The target is the hemin import ATP-binding protein HmuV, from Pseudomonadota.

Target sequence: MSDPVLEVRGVGLRRNGRCVLDDVSLSVVAGRMTGLLGPNGAGKSTLLRVLLGLLRPDAGQVLLDGRDLSQWRRREVAHRIAYVPQGHVSLFPYAVRDVVALGRVSYTPFARAPDPAEAAIVDGALARLSISHLAARAYTDLSGGERQAVLIARALAQGGRILVLDEPETGLDYGQQQRLYALLRELADNGYAVVATTHDPLRAAVAYDHAVLLRHGRVMRDGPAMQVLDADGITRLYARGPCEGE

Starting minibinder sequence: MSQSEVTFLLMDIFTMLDAFGVDVDNDDIYDLIDLIFEDEEFNEQAFKELLHIFKVDLEDVSENGSNSKKARKRIEKFLDDIEEAVEEQSQ

In silico complex, binder last:
Amino acid sequence: MSDPVLEVRGVGLRRNGRCVLDDVSLSVVAGRMTGLLGPNGAGKSTLLRVLLGLLRPDAGQVLLDGRDLSQWRRREVAHRIAYVPQGHVSLFPYAVRDVVALGRVSYTPFARAPDPAEAAIVDGALARLSISHLAARAYTDLSGGERQAVLIARALAQGGRILVLDEPETGLDYGQQQRLYALLRELADNGYAVVATTHDPLRAAVAYDHAVLLRHGRVMRDGPAMQVLDADGITRLYARGPCEGE
Amino acid sequence: MSQSEVTFLLMDIFTMLDAFGVDVDNDDIYDLIDLIFEDEEFNEQAFKELLHIFKVDLEDVSENGSNSKKARKRIEKFLDDIEEAVEEQSQ
């Protein structure tokens, strides 16, 4: 791993007097799928938000393309990093095409319409997720799996090469999960950096290249997914301890 | 509305405001979530007040450089659409 696109260096963070992250380091690399695992309360959601530039750490730093993330404007981050939230966002009162087009707001708030180049980007993202047939449907009428596909298409339309996903398999059936992981693998093979939280260590061991195991706000293991998510690693990661969140 | 949904909407709004030229502090999204979710319950009125503040911020920006009256109106419409959708969920 020679060139991390997103790097966390010794990050510490306290919220409401509690230590949520303690000296956390990790690297997100282009062409690699990185899984972030740990029990509830381990700090995964907080770490994701630090990676997204939504929460400034108290100590340490986050680097995007070698530059401190705190020096990036929101729009510039949006050109590089796309976020796919945990899969029940249901509020958008728009057709699917227009929800996907929201991925383009970082380039101009709303491009001059009609703009064939912008339309092509949106339509291409829909086609890549095999949801072009949903384009005119109201987003709020979709199934959870269909909504997840729309949010991923929106992330692709954003044009960045870093995908940050929060439990993207949640609410999907087995076949949908297989297609999701095949898509993420294809994106990584085409140079995307993919980092995702997940609660499924057995799937993660085989689907991801790399895993970071987080427990009580600290990195317990960091390495090739197959190696760190062995039986011992999984057992220790989810073992009940006397000190849940000091 | 869930905290994840509000967070995702705030990310969109902050991106739009920044692209238009409003000076935004991206570190504050979690502080805004704490304000909107008193005791983990969605405070619709607090969220609507925040949307209004964003509209004021849009009106305060000079239409210099890459910004336009059309872009501002489209962002304002997005904020209005979200407010309406929130109100419809509460009925």
């Amino acid at each position: 791993m020679s060139d991390p696109v997103l790097e966390v260096r010794g990050v510490g963070l306290r919220r409401n007097g509690r230590c949520v992250l303690d000296d956390v380091s990790l690297s997100v690399v282009a062409g690699r799928m990185t899984g972030l695992l740990g029990p509830n309360g381990a700090g995964k959601s907080t770490l994701l938000r630090v990676l997204l530039g939504l929460l400034r750490p108290d100590a340490g730093q986050v680097l995007l393309d070698g530059r401190d993330l705190s020096q990036w404007r929101r729009r510039e981050v949006a050109h590089r990093i796309a976020y796919v939230p945990q899969g029940h966002v249901s509020l958008f009162p728009y057709a699917v095409r227009d929800v996907v087009a929201l991925g383009r707001v970082s380039y101009t708030p709303f491009a001059r319409a009609p703009d064939p180049a912008e339309a092509a980007i949106v339509d291409g993202a829909l086609a890549r997720l095999s949801i072009s047939h949903l384009a005119a449907r109201a987003y709020t009428d979709l199934s959870g799996g269909e909504r997840q596909a729309v949010l991923i298409a929106r992330a692709l339309a954003q044009g960045g090469r870093i995908l940050v996903l929060d439990e993207p398999e949640t609410g999907l059936d087995y076949g949908q999960q297989q297609r999701l992981y095949a898509l993420l693998r294809e994106l990584a093979d085409n140079g995307y950096a993919v980092v995702a939280t997940t609660h499924d260590p057995l799937r993660a061991a085989v689907a991801y290249d790399h895993a970071v195991l987080l427990r009580h706000g600290r990195v317990m293991r960091d390495g090739p997914a197959m190696q760190v998510l062995d039986a011992d690693g999984i057992t220790r990661l989810y073992a009940r301890g006397p000190c849940e969140g000091e | 509305m869930s905290q994840s949904e509000v967070t995702f909407l705030l990310m969109d709004i902050f991106t739009m405001l920044d692209a238009f030229g409003v000076d935004v502090d991206n570190d504050d999204i979690y502080d805004l979530i704490d304000l909107i979710f008193e005791d983990e319950e969605f405070n619709e009125q607090a969220f609507k007040e925040l949307l209004h503040i964003f509209k004021v911020d849009l009106e305060d920006v000079s239409e210099n450089g890459s910004n336009s009256k059309k872009a501002r109106k489209r962002i304002e419409k997005f904020l209005d659409d979200i407010e309406e959708a929130v109100e419809e969920q509460s009925q």

All structures and binding outcomes here were predicted by computation, and none was measured.

## Round 1: Met11Phe + Asn26Tyr + Ala71Ile

Together, these substitutions made a much poorer predicted binder than the starting design. In the binder's first helix, Phe11 kept methionine's contact with target Leu54 but traded Tyr83 for Arg74. The loop residue Tyr26 also reached target Leu54, while Ile71 only grazed the target. Crowding by the new rings is plausible, but no substitution was isolated.

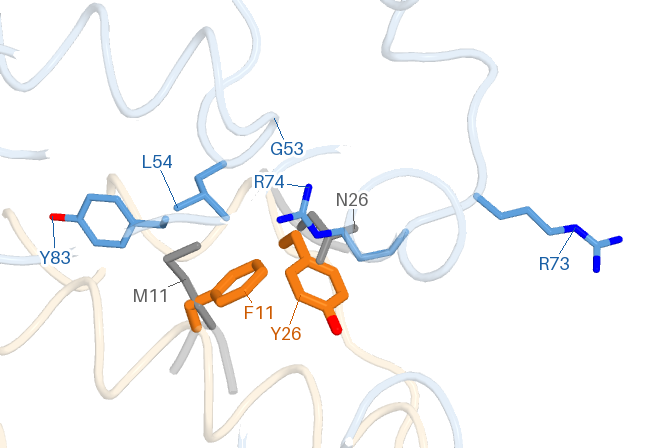
Asn26Tyr and Met11Phe near target Leu54, Arg74 and Tyr83, with old side chains gray, new ones orange and target residues blue. Dashes in these pictures mark polar contacts in a single prediction; only those that persist from model to model count as bonds in the text.

## Round 2: Asp81Gln

Asp81Gln, in the binder's fourth helix, was predicted to be harmless but was not kept. Glutamine touched and hydrogen-bonded to target Tyr94 as aspartate had, suggesting that this contact does not require a charge.

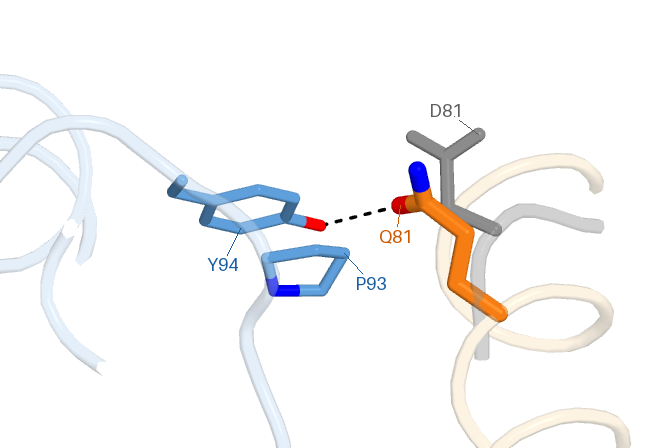
Asp81Gln beside target Pro93 and Tyr94.

## Round 3: Glu5Met + Phe14Lys + Gln89Tyr

This combination was predicted to be very harmful, and the binder could no longer be placed reliably. Its Glu5 had hydrogen-bonded to the backbone of target Ser90, Phe14 had brushed target Arg74, and Gln89 had rested against target Leu91. The responsible substitution could not be identified.

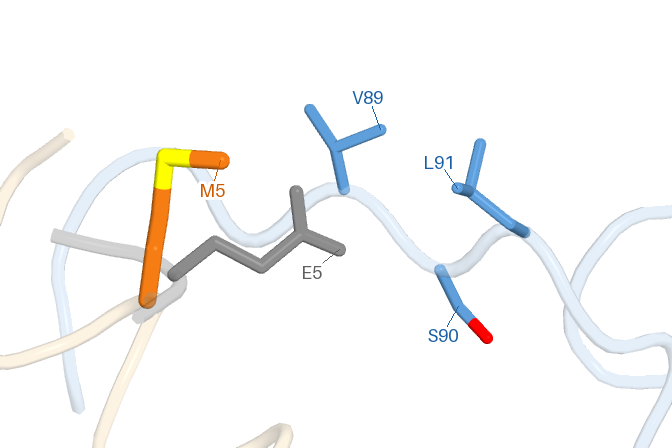
Glu5Met beside target Val89, Ser90 and Leu91.

## Round 4: Phe78Thr

Phe78Thr gave a far poorer predicted binder. The phenylalanine, in the fourth helix, had lain against target Tyr94 and Leu102, whereas threonine scarcely reached Tyr94. Neighbouring binder residues Arg74 and Asp81 also lost hydrogen bonds to the target. A large hydrophobic side chain probably anchors this helix.

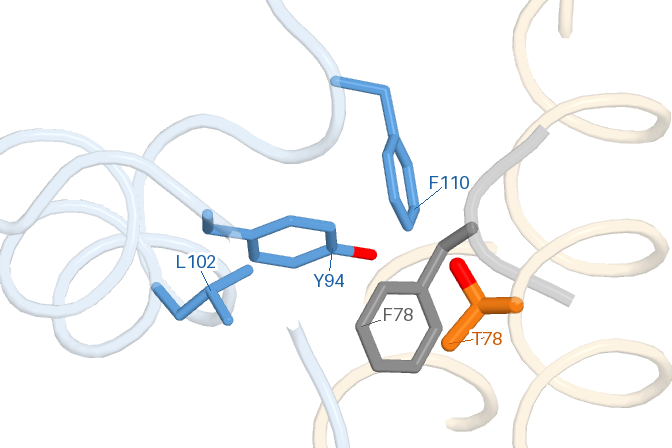
Phe78Thr among target Tyr94, Leu102 and Phe110.

## Round 5: Ala19Arg

Ala19Arg was predicted to be strongly harmful. The first-helix alanine had fitted against target Pro109. Arginine reached target Tyr107 and Thr108 and made a backbone hydrogen bond, but its positive charge sat close to target Arg75. Repulsion and bulk likely outweighed the new contacts.

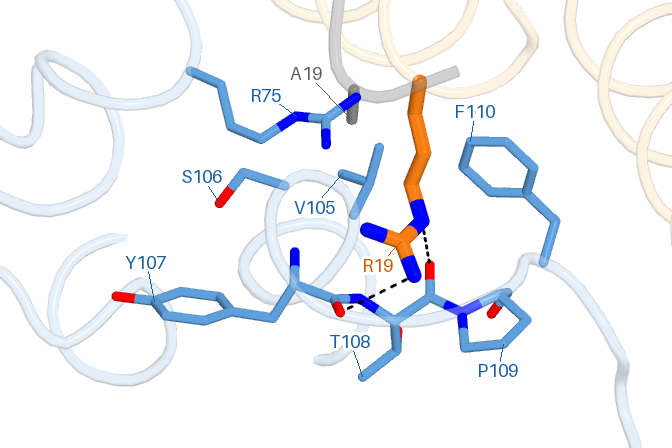
Ala19Arg near target Arg75, Tyr107, Thr108 and Pro109.

## Round 6: Met11Leu

Met11Leu produced a better predicted binder, which became the current lead. Leucine preserved methionine's contacts with target Leu54 and Tyr83 and added Leu52, so its branched shape seems to fill this hydrophobic patch better. Binder Ser4 also gained hydrogen bonds to target Tyr83, Gln86 and Asp166, although these had appeared in round 2 without benefit.

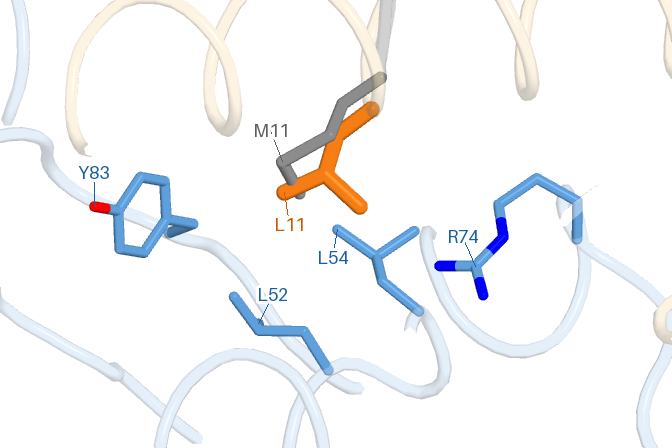
Met11Leu among target Leu52, Leu54 and Tyr83.

## Round 7: Asp18Asn

Against the current lead, Asp18Asn was predicted to be very harmful. Asparagine, in the first helix, kept the hydrogen bond to the backbone of target Arg75 but lost the salt bridge to target Arg73. Since the two side chains have nearly the same shape, negative charge appears to be what this run of arginines needs.

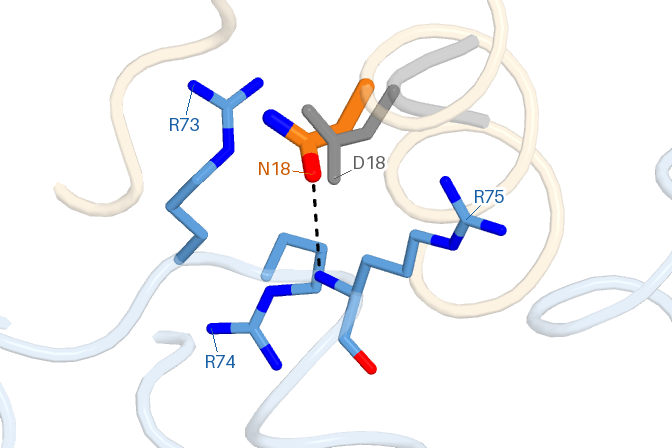
Asp18Asn beside target Arg73, Arg74 and Arg75.

## Round 8: Asp39Asn

Asp39Asn left predicted binding about the same and was not adopted. This binder loop residue lost its hydrogen bond to target Asn16 and made no lasting contact in its place, so that bond probably contributed little.

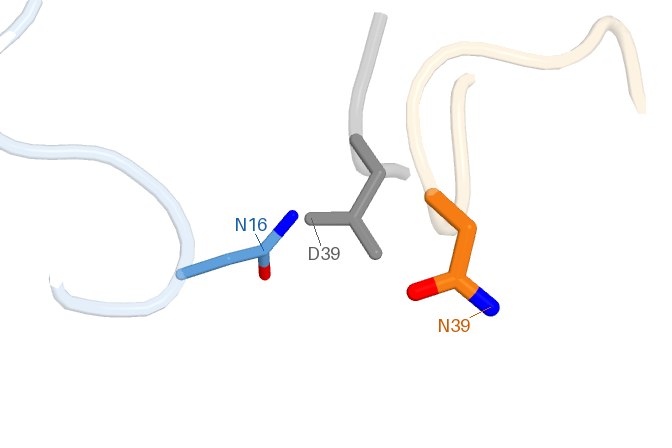
Asp39Asn near target Asn16.

## Round 9: Phe37Tyr

The prediction for Phe37Tyr was neutral, and the current lead stood. In the binder's second helix, Phe37 had hydrogen-bonded through its backbone to target Arg15, which tyrosine only skimmed. That bond, too, seemed dispensable.

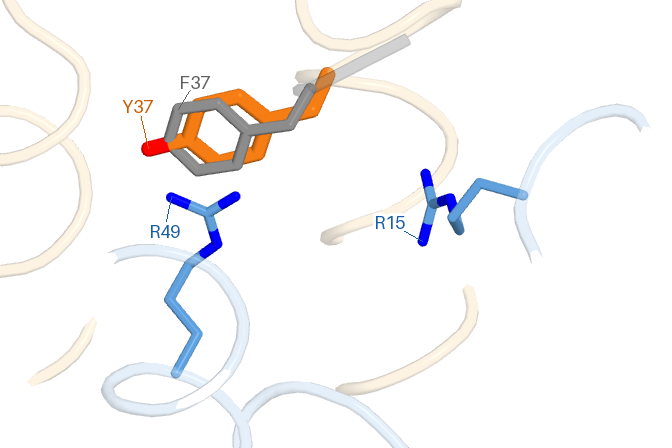
Phe37Tyr near target Arg15 and Arg49.

## Round 10: Met16Ala

Met16Ala was predicted to be harmless, though it was not carried forward. Methionine had reached from the first helix to target Val105 and Phe110, and alanine retained only Phe110. A long side chain was apparently unnecessary here.

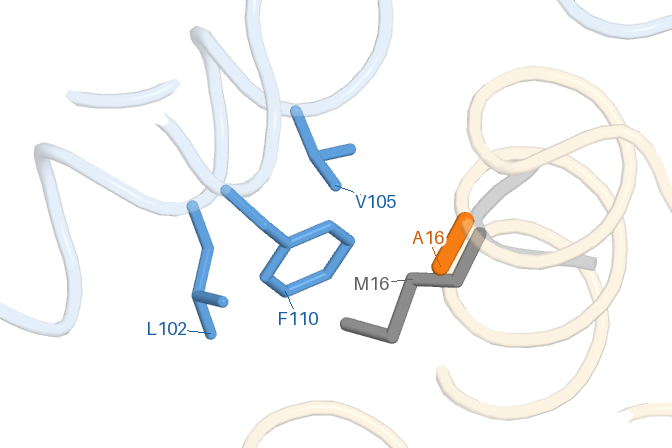
Met16Ala near target Leu102, Val105 and Phe110.

## Round 11: Asp18Gly + Ala19Leu + Lys70Gly

These substitutions yielded a much poorer predicted binder, with no dependable binding orientation. Binder Asp18 had paired with target Arg73, Ala19 had met target Pro109, and Lys70 had hardly touched target Phe110. Losing the charge at 18 and enlarging 19 echoed earlier setbacks, and glycines can destabilize helices, but these effects could not be separated.

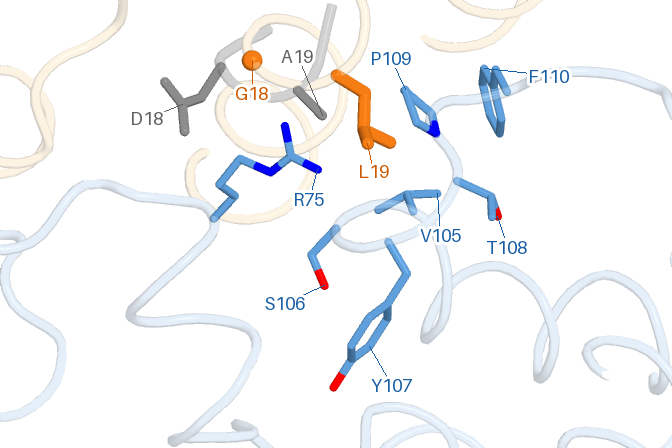
Ala19Leu and Asp18Gly near target Arg75 and Pro109, with the variant laid onto the earlier design's pose.

## Round 12: Leu11Glu

Leu11Glu was predicted to be harmful. Leucine had nestled among target Leu52, Leu54 and Tyr83, while glutamate held no stable contact, and binder Ser4 lost its hydrogen bonds. A carboxylate is costly to strip of water, which likely makes it a poor match for this hydrophobic patch.

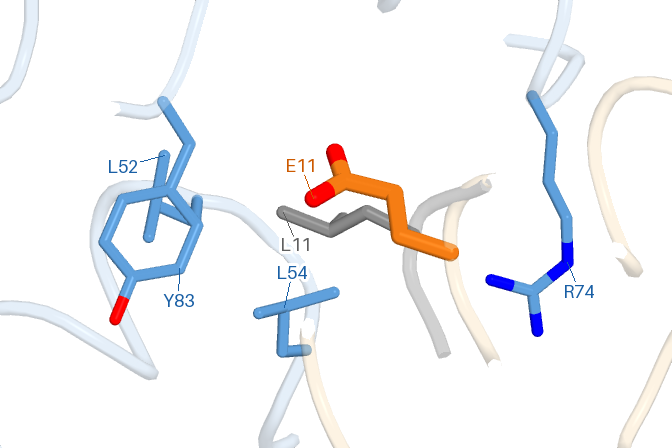
Leu11Glu near target Leu52, Leu54 and Tyr83.

## Round 13: Leu9Met + Asn26Thr + Asp81Tyr

Predicted binding was far poorer with this set, and the modelled placement became unreliable. In the current lead, Leu9 touched target Leu91 and Phe92, Asn26 hydrogen-bonded to the backbone of target Ser70 and Trp72, and Asp81 bonded to target Tyr94. With separate patches altered at once, the cause remained open.

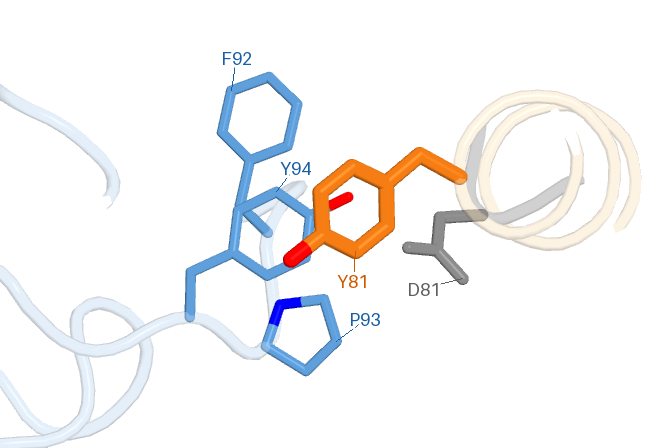
Asp81Tyr near target Phe92, Pro93 and Tyr94, with the variant laid onto the earlier design's pose.

## Round 14: Phe8Met

Phe8Met was predicted to be helpful and entered the current lead alongside Leu11. From the first helix, methionine kept the ring's contacts with target Tyr83, Pro85, Phe92 and Arg154 but gave up Leu151. The contacts alone do not explain the gain; a flexible side chain may simply settle into this pocket more easily.

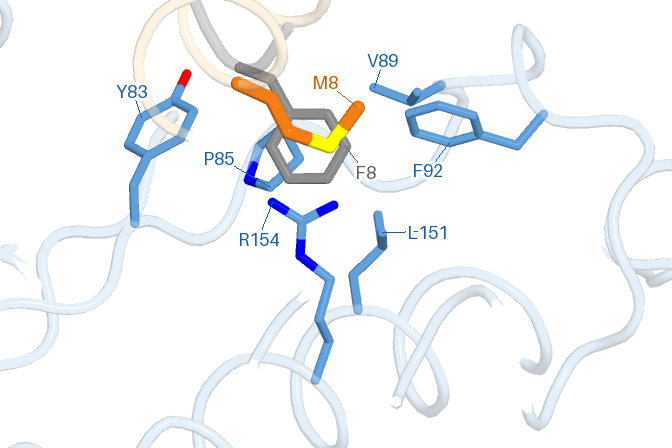
Phe8Met among target Tyr83, Pro85, Phe92, Leu151 and Arg154.

## Round 15: Phe14Gln + Asp34Ala + Glu41Asp

This trio made a better predicted binder, and all three joined the current lead. Binder Gln14 stayed against target Arg74 but lost phenylalanine's contact with Leu54. Position 34 remained marginal and 41 stayed clear of the target. Elsewhere, binder Glu38 met target Asn16, and binder Arg74 bonded to the backbone of target Phe110. No single substitution could be credited.

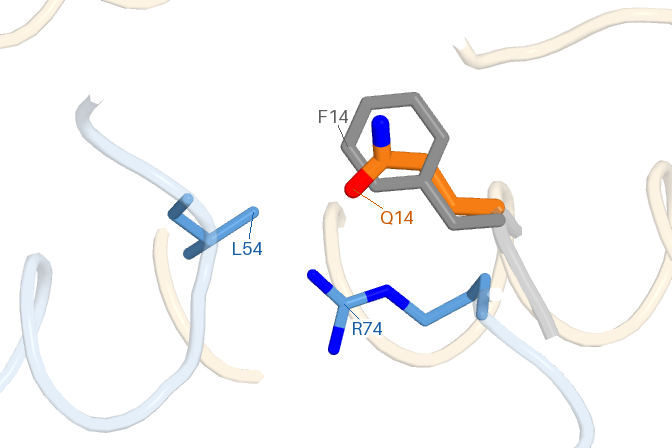
Phe14Gln beside target Leu54 and Arg74.

## Round 16: Ser2Pro + Phe20Tyr + Lys73Arg

Collectively these were predicted to be harmless, and none was retained. Binder Pro2 made fuller contact with target His88 than serine had, while positions 20 and 73 remained off the interface. Binder Ser4 lost its hydrogen bonds without a net penalty, again suggesting that they were not decisive.

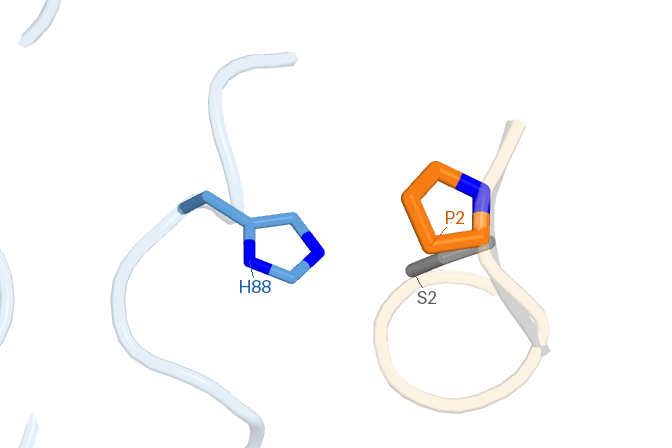
Ser2Pro beside target His88.

## Round 17: Thr7Glu

Thr7Glu gave a poorer predicted binder. The first-helix threonine had hydrogen-bonded to target Arg49 and touched Leu54 and Tyr83. Glutamate formed a salt bridge with Arg49 but lost Tyr83, as did binder Ser4 and Met8. The ion pair seemingly did not compensate for the looser fit around that tyrosine.

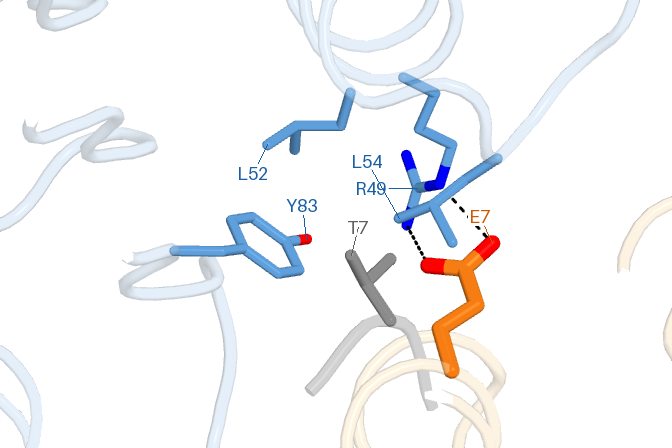
Thr7Glu among target Arg49, Leu54 and Tyr83.

## Round 18: Thr7Glu + Gln14Phe + Tyr30Phe

In combination, these left predicted binding roughly unchanged, so the current lead stayed. Binder Glu7 again paired with target Arg49, this time also touching and hydrogen-bonding to Tyr83, though it lay near the like-charged Asp166. Phe14 regained target Leu54, and Phe30 kept tyrosine's contacts with target Leu54 and Arg56. The accompanying substitutions apparently offset glutamate's cost, but their shares were unresolved.

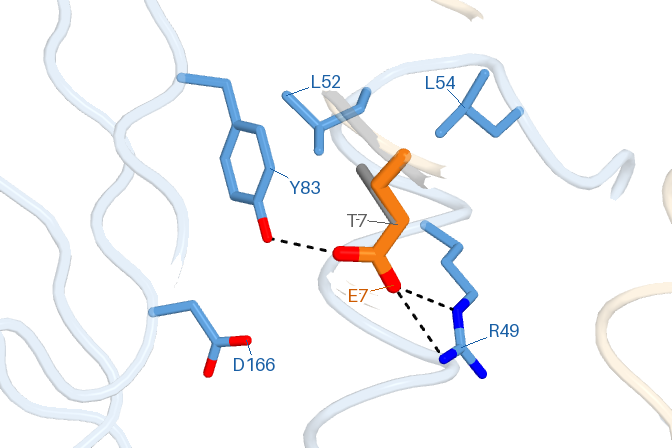
Thr7Glu among target Arg49, Leu54, Tyr83 and Asp166.

## What the predictions favor

The best design came from round 15 and carried Phe8Met + Met11Leu + Phe14Gln + Asp34Ala + Glu41Asp. It was a far better predicted binder than the start, with a confidently modelled interface.

Final sequence: MSQSEVTMLLLDIQTMLDAFGVDVDNDDIYDLIALIFEDEDFNEQAFKELLHIFKVDLEDVSENGSNSKKARKRIEKFLDDIEEAVEEQSQ

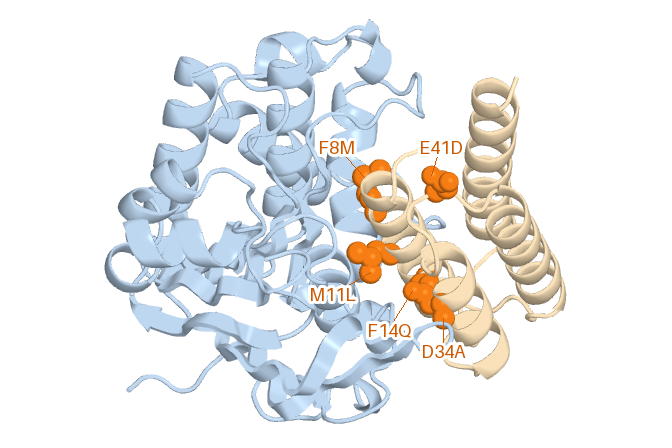
The final complex, with the target pale blue, the binder pale orange and side chains that differ from the start as orange spheres.

The predictions favor an interface carried by the binder's first helix and supported by its fourth. In the first, they favor hydrophobic, nonaromatic side chains around target Tyr83: methionine at 8, and leucine at 11, which also reaches target Leu52 and Leu54. Position 18 needs a negative charge facing target Arg73, and 19 is best left small. Binder Asp12 pairs with target Arg154 in the model, but was never varied.

In the fourth helix, the predictions favor a large hydrophobic residue at 78, against target Tyr94 and Leu102, while either aspartate or glutamine can supply the hydrogen bond at 81. Binder positions 16, 37 and 39 each tolerated the one substitution tried.

The changes to avoid are a charge at 11, a neutral residue at 18, arginine at 19 beside target Arg75, and a small polar residue at 78. Glutamate at 7 was also disfavored on its own despite gaining a salt bridge, so a new ion pair should be weighed against the packing it may disturb.